# Side-chain replacements in a minibinder against a Paenibacillus FeS cluster biogenesis protein

The target is an FeS cluster biogenesis domain-containing protein from Paenibacillus.

Target sequence: MQITLDQAAKEMISRQLGDQEGQLRLVYDTEGCGCYGITVLHIVNKPQPHDEKLLNDDFPFWVDPQHAVFYEDQLTLKGEPVTRSFKLSGQSQSYNLNMRLEDQR

Starting binder: SRRARERLRREVVRYAEEFVSASPERQRELLREFERFVDDLARRNGFRSKAEALKLLSIDEIADILNQFAKSKEDKEALRLFHNGLIQMAANN

A model of the two together, with the target as the first chain:
Amino acid sequence: MQITLDQAAKEMISRQLGDQEGQLRLVYDTEGCGCYGITVLHIVNKPQPHDEKLLNDDFPFWVDPQHAVFYEDQLTLKGEPVTRSFKLSGQSQSYNLNMRLEDQR
Amino acid sequence: SRRARERLRREVVRYAEEFVSASPERQRELLREFERFVDDLARRNGFRSKAEALKLLSIDEIADILNQFAKSKEDKEALRLFHNGLIQMAANN
């Protein structure tokens, strides 16, 4: 699995990280229950013990392998500076058009 | 109910297993068949919708079932499409 960031996403994440170390975690939030969840992006100090690495050139990026089955192998993360949100999509579908970045450090 | 939940779990396992080796045309047929099953399950158990019936299984339980069959990249793609089918059923009622 890999994730490619556009320039806006890189800048927005770098701004949120500031001068403190952090890693990114793609989280499938299941609090809504039922047959689907909502994807969110977390900044964390460390990945979960069983997280798997997402390939990308910009940041340490992780996903829970239990939920990886819900995603395409190649993801694109686009930043939306006006709304301070992100768009997560793949080649054939969108996963969250207004995704929040939550700093959990 | 416990019986409805167990029956739903069994059918999700069966359809996911067949889905990973199915052609695109058979995959569409399998989703139509499964939708009829969920609709019948909902009616027989007094649920107001297919979405309510599908909530008998948590997202993590569905993920665990799908991961049983995710052996290749192609399997994972098929299982993602199966999960999208469940989402569509829940949305369409």
């Amino acid at each position: 699995m890999q994730i490619t960031l556009d320039q806006a996403a890189k800048e927005m994440i770098s701004r949120q990280l500031g001068d403190q170390e952090g890693q990114l975690r793609l989280v499938y939030d299941t609090e809504g229950c039922g047959c689907y969840g909502i994807t969110v992006l977390h900044i964390v100090n460390k990945p979960q013990p069983h997280d798997e690495k997402l390939l990308n050139d910009d940041f340490p990026f992780w996903v829970d392998p239990q939920h990886a089955v819900f995603y395409e192998d190649q993801l694109t993360l686009k930043g939306e500076p006006v709304t301070r949100s992100f768009k997560l999509s793949g080649q054939s579908q969108s996963y969250n058009l207004n995704m929040r970045l939550e700093d959990q450090r | 109910s416990r019986r409805a939940r167990e029956r739903l779990r069994r059918e999700v396992v069966r359809y996911a297993e067949e889905f990973v080796s199915a052609s695109p045309e058979r995959q569409r047929e399998l989703l139509r068949e499964f939708e009829r099953f969920v609709d019948d399950l909902a009616r027989r158990n007094g649920f107001r919708s297919k979405a309510e019936a599908l909530k008998l299984l948590s997202i993590d339980e569905i993920a665990d079932i799908l991961n049983q069959f995710a052996k290749s990249k192609e399997d994972k793609e098929a299982l993602r499409l199966f999960h999208n089918g469940l989402i569509q059923m829940a949305a369409n009622n």

No binder here has been made or tested; all structures and binding effects are predictions.

## Trial 1: K73L and L86Y

The K73L/L86Y variant is predicted to bind worse than the starting design, which remains the reference. In binder helix 5, Leu73 cannot keep the salt bridge from Lys73 to target Asp73. Tyr86 rests against target Tyr36, where Leu86 only grazes target Cys35. The lost charge pair may outweigh this aromatic contact.

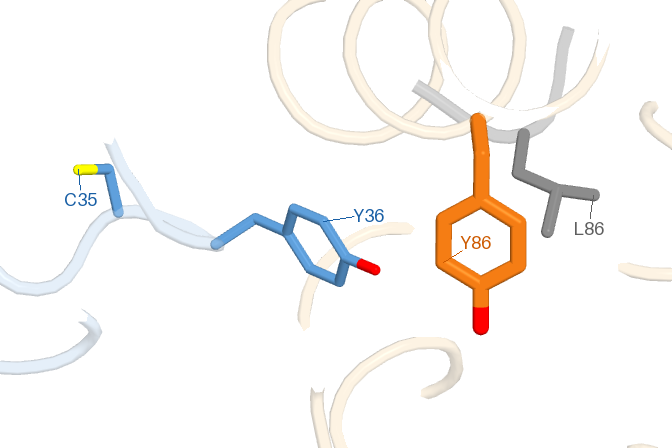
L86Y near target Cys35 and Tyr36, with the old side chain gray, the new one orange and target residues blue. In every panel, a dashed line is a polar contact in that particular model; only those that persist from model to model count as bonds in the text.

## Trial 2: A63L and N67S

With A63L and N67S, predicted binding suffers greatly, and the binder cannot be placed reliably. In the reference's helix 4, Ala63 lies against target Gln66 and Phe70, while Asn67 hydrogen-bonds to the Gln66 backbone and touches target Val69. Leucine may be too bulky and serine too short.

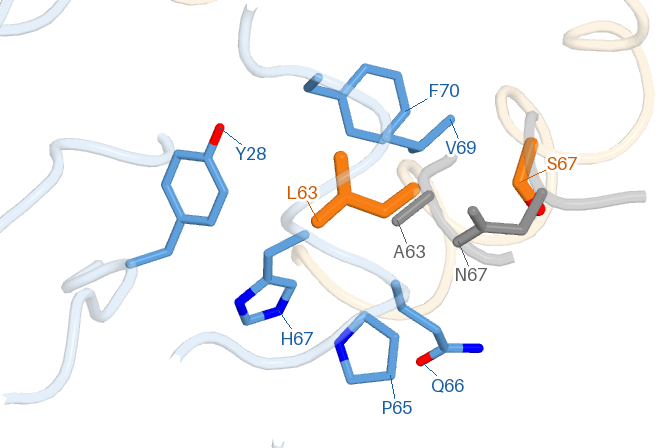
A63L and N67S near target Gln66, Val69 and Phe70.

## Trial 3: I59Y, N67F and H83N

For I59Y, N67F and H83N, computed binding is far lower, with no dependable model of the complex. Binder Ile59, in helix 4, normally nestles among target Tyr28, Thr30, Cys35, Tyr36 and Phe70, where tyrosine may not fit. Phe67 lacks asparagine's hydrogen-bonding amide. Asn83 replaces a helix 5 histidine that touches target Phe70 and bonds to the target Cys35 backbone.

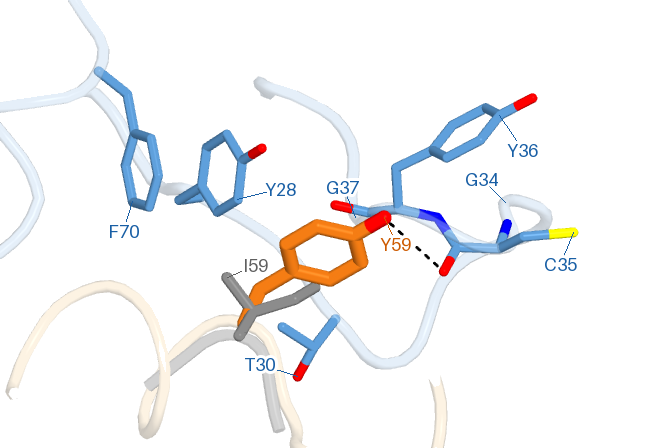
I59Y among target Tyr28, Thr30, Cys35, Tyr36 and Phe70.

## Trial 4: I59A and N67S

With I59A and N67S, the binder is expected to hold the target far less firmly, and its position is uncertain. Alanine would leave much of binder Ile59's largely hydrophobic site empty, while serine may again fall short of the target Gln66 backbone.

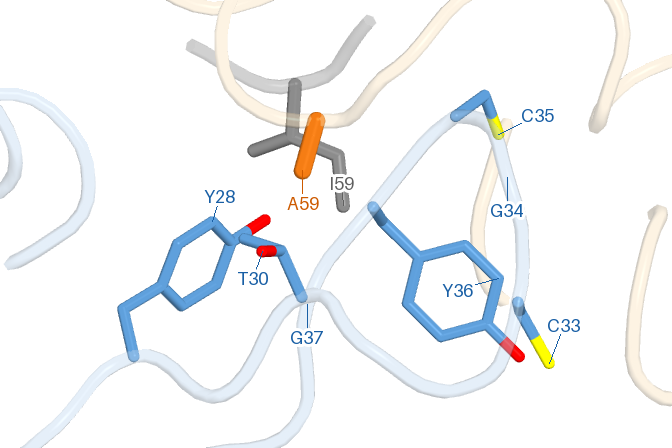
I59A near target Tyr28, Thr30, Cys35 and Tyr36.

## Trial 5: I59F and N67S

The I59F/N67S variant is predicted to bind far worse and has no well-defined placement. Phenylalanine keeps binder position 59 hydrophobic, but its rigid ring may not suit the space isoleucine fills. The recurring N67S could also explain the loss.

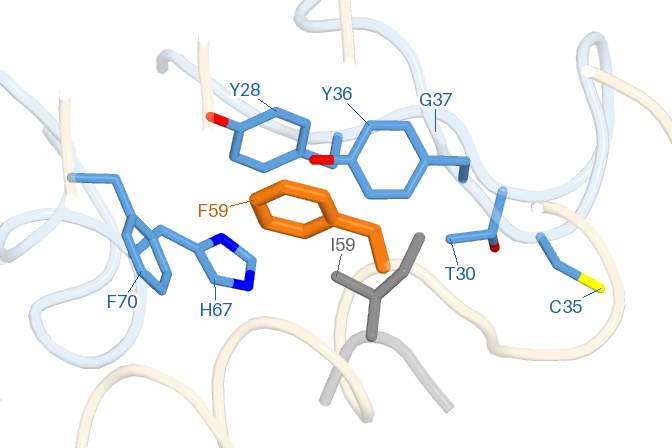
I59F near target Tyr28, Thr30, Tyr36 and Phe70.

## Trial 6: F19Y and I62H

With F19Y and I62H, predicted binding improves, and this variant becomes the reference. Binder position 19, in helix 1, makes no lasting target contact with either residue. In helix 4, Ile62 touches target Cys35, whereas His62 lies against target Tyr36 and hydrogen-bonds to it. Binder His83 also gains contact with Tyr36. Fuller engagement of this loop tyrosine plausibly explains the gain, although neither replacement is tried alone.

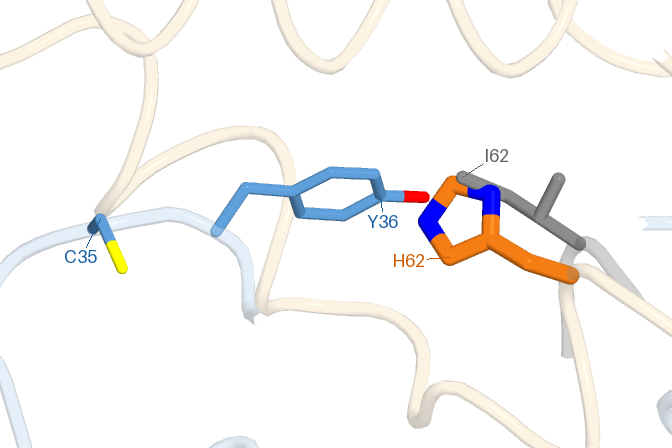
I62H beside target Cys35 and Tyr36.

## Trial 7: N67Q and N84D

For N67Q and N84D, computed binding is far lower, so the reference stays. Binder Gln67 still touches target Val69 but loses the hydrogen bond to the target Gln66 backbone, perhaps because its longer side chain misplaces the amide. In helix 5, Asp84 keeps Asn84's contact and hydrogen bond with target Gln93. The missing backbone bond is the visible loss, though the added charge may also matter.

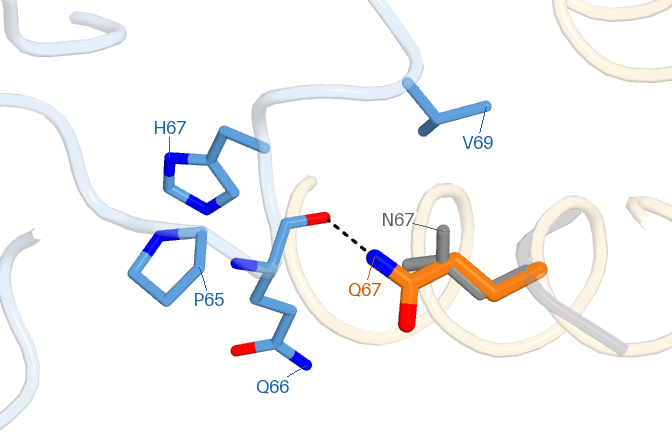
N67Q near target Gln66 and Val69.

## Trial 8: L54P, I59V and R80K

With L54P, I59V and R80K, the binder is expected to hold the target much less firmly, and no reliable complex emerges. Proline may distort binder helix 3, where Leu54 meets target Tyr36, and valine shortens the side chain at 59. Binder Arg80, in helix 5, lies along target Phe70, Tyr71 and Glu72 and hydrogen-bonds to target Ser92 and Gln93. Lysine keeps the charge but lacks the broad guanidinium group suited to that network.

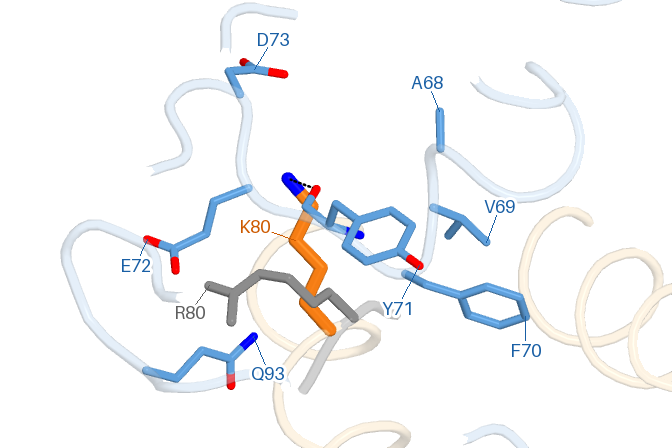
R80K near target Phe70, Tyr71, Glu72 and Gln93.

## Trial 9: L66M, R80E and N84M

The L66M/R80E/N84M variant is predicted to bind far worse, and its placement is unresolved. Flexible methionine replaces binder Leu66, which sits in helix 4 against target Val69 and Phe70. Glu80 brings a negative charge near target Glu72, and Met84 lacks the amide that bonds to target Gln93. Disruption of this polar patch is a likely contributor.

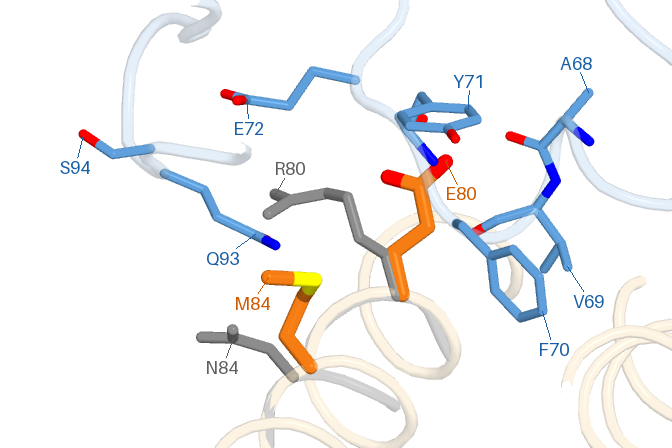
R80E and N84M near target Glu72 and Gln93, with the variant overlaid on the earlier design's pose.

## Trial 10: I59V and N67M

With I59V and N67M, predicted binding suffers, and the reference is kept. Binder Val59 retains contact with target Tyr28, Thr30 and Phe70 and adds target His67, while binder Lys55 gains contact with Thr30. Met67 still touches target Val69, but both Asn67's hydrogen bond and binder Asp60's backbone hydrogen bond to target Gln66 disappear. The added contacts apparently do not compensate.

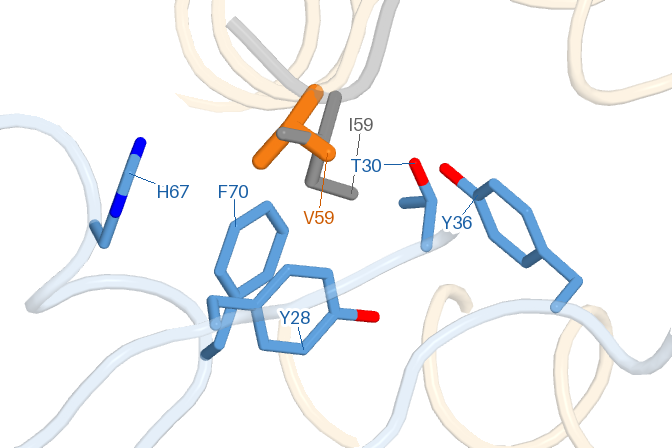
I59V near target Tyr28, Thr30, His67 and Phe70.

## Trial 11: A51S, L66I and L86P

For A51S, L66I and L86P, computed binding is much lower, with no trustworthy binding position. Serine adds polarity in binder helix 3, where Ala51 skims target Gly34, Cys35 and Tyr36. Ile66 changes the shape presented to target Val69 and Phe70. Pro86 replaces a leucine now resting on Tyr36 and may kink binder helix 5.

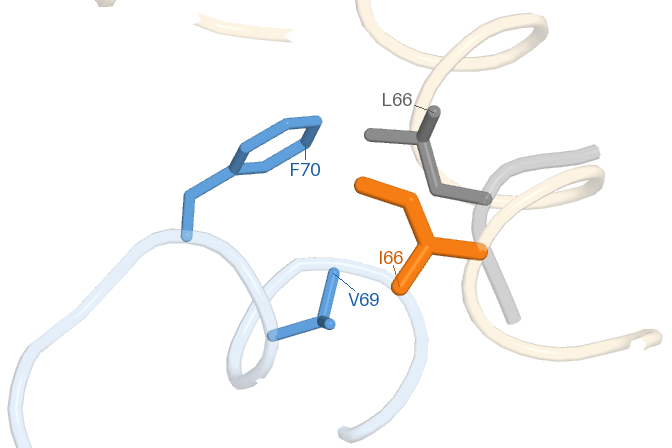
L66I beside target Val69 and Phe70.

## Trial 12: K55L and A63E

With K55L and A63E, the binder is expected to hold the target far less firmly and cannot be positioned with certainty. Binder Lys55, in helix 3, touches target Tyr36 and hydrogen-bonds to the backbone of target Thr30 and Cys35, bonds that a leucine side chain cannot make. Glu63 adds bulk and charge next to target Gln66 and Phe70.

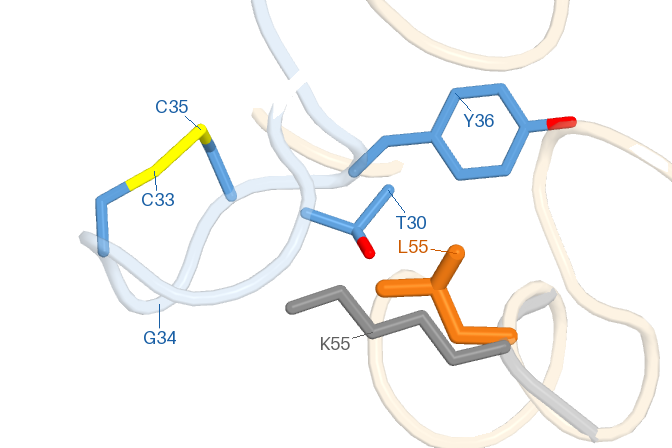
K55L near target Thr30, Cys35 and Tyr36, with the variant superimposed on the earlier design's pose.

## Trial 13: H62I, A63N and L86Y

The H62I/A63N/L86Y variant is predicted to bind far worse and yields no credible complex. Binder Ile62 gives up histidine's hydrogen bond to target Tyr36, and Tyr86 adds bulk beside that same residue. Both appear in earlier modelled complexes, so suspicion falls on Asn63, which may crowd target Gln66 and Phe70.

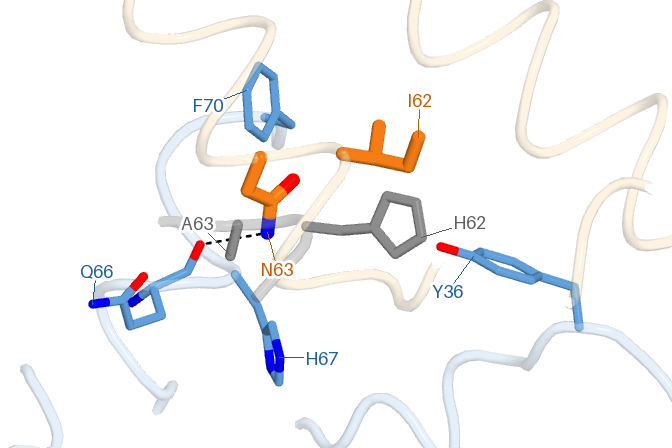
A63N and H62I near target Tyr36, Gln66 and Phe70.

## Trial 14: R80Q and H83I

With R80Q and H83I, predicted binding suffers greatly, and the binder's location is uncertain. Binder Gln80 lacks arginine's charge and its reach toward target Ser92 and Gln93. Binder His83 lies among target Tyr28, Tyr36 and Phe70, an aromatic cluster that may suit a flat ring better than branched isoleucine.

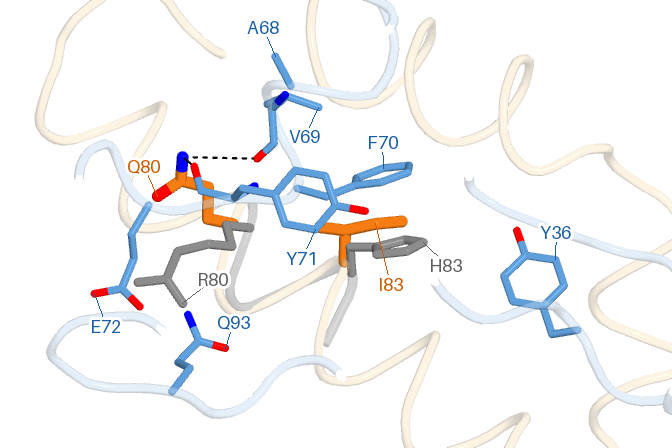
R80Q and H83I near target Tyr36, Phe70, Glu72 and Gln93.

## Trial 15: V13T, H62T and H83F

For V13T, H62T and H83F, computed binding is higher, making this the new reference. Binder position 13, in helix 1, has no steady target contact before or after. Thr62 only brushes target Tyr36, so the His62 hydrogen bond is dispensable in this combination. Phe83 keeps histidine's contacts with target Tyr28, Tyr36 and Phe70. Its more hydrophobic ring may suit them better, but the contacts alone do not explain the gain.

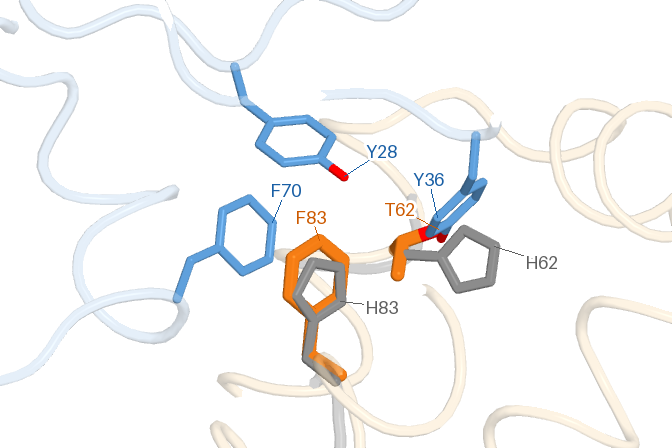
H83F and H62T near target Tyr28, Tyr36 and Phe70.

## Trial 16: A51L and L79M

With A51L and L79M, the binder is expected to hold the target more firmly, and both replacements carry forward. Binder Leu51 reaches target Cys35 and Tyr36, where Ala51 meets only Cys35. In helix 5, Met79 loosens Leu79's contact with target Val69, but binder Lys76 now touches that valine. Binder Leu66 gains contact with target Phe70, and close contact with target Gln93 shifts from binder Asn84 to Arg80. Better coverage of the target loop may help, although neither replacement is isolated.

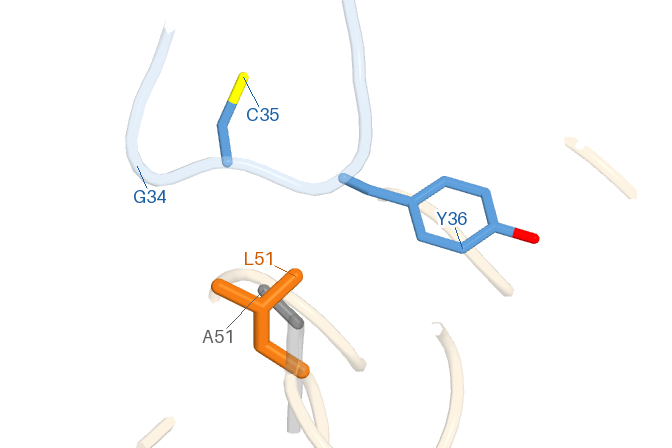
A51L beside target Gly34, Cys35 and Tyr36.

## Trial 17: D60L and K76W

The D60L/K76W variant is predicted to bind far worse and lacks a reliable placement, leaving the reference unchanged. Binder Asp60, in helix 4, lies against target Gln66 and hydrogen-bonds to target His67; leucine removes its carboxylate. Trp76 may be too large for the space Lys76 occupies beside target Val69.

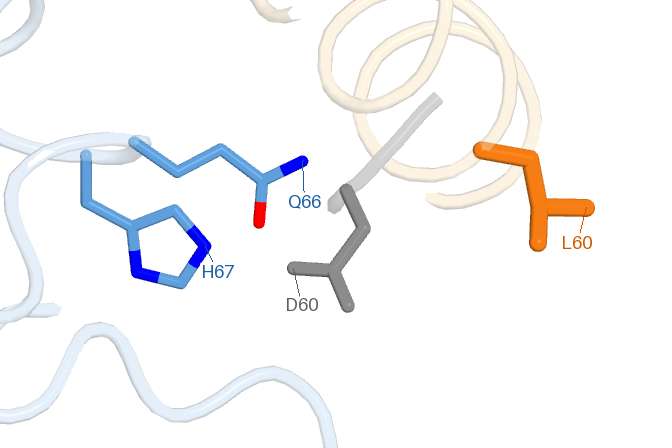
D60L near target Gln66 and His67, with the variant placed on the earlier design's pose.

## Final design and interface preferences

The best design is the trial 16 variant, which is predicted to bind far better than the start and has a confidently modelled interface. Its net replacements are V13T, F19Y, A51L, I62T, L79M and H83F.

Final binder: SRRARERLRREVTRYAEEYVSASPERQRELLREFERFVDDLARRNGFRSKLEALKLLSIDETADILNQFAKSKEDKEAMRLFFNGLIQMAANN

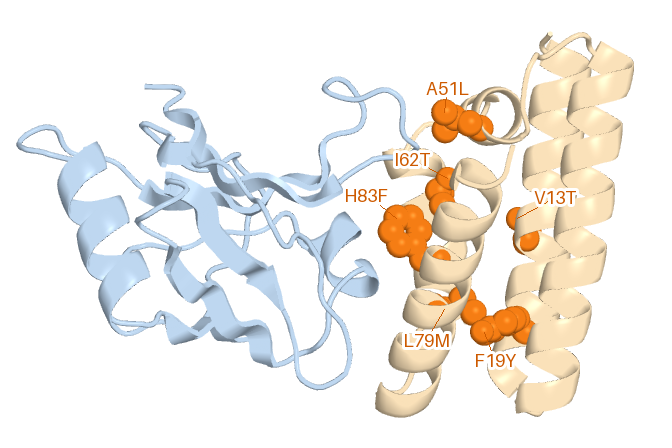
The final complex, with the target pale blue, the binder pale orange and side chains that differ from the start as orange spheres.

Every trial combines replacements, so preferences at single positions are inferences. The predictions favor hydrophobic coverage of the target's Tyr28, Tyr36 and Phe70. On the binder, this means isoleucine at 59, an aromatic ring at 83, and Leu51, Leu54, Leu86, Ile87 and Ala90 around target Tyr36. Against the target helix, they favor a small alanine at 63 and leucine at 66.

The favored polar contacts run from binder Lys55 to the target's Thr30 and Cys35 backbone, Asp60 to His67, Asp64 and Asn67 to Gln66, and Arg80 and Asn84 to Gln93. The predictions argue against replacing Asn67 or Arg80, even with similar residues, and against enlarging Ala63, resizing Ile59, swapping these polar side chains for hydrophobic ones, or placing proline in the binding helices.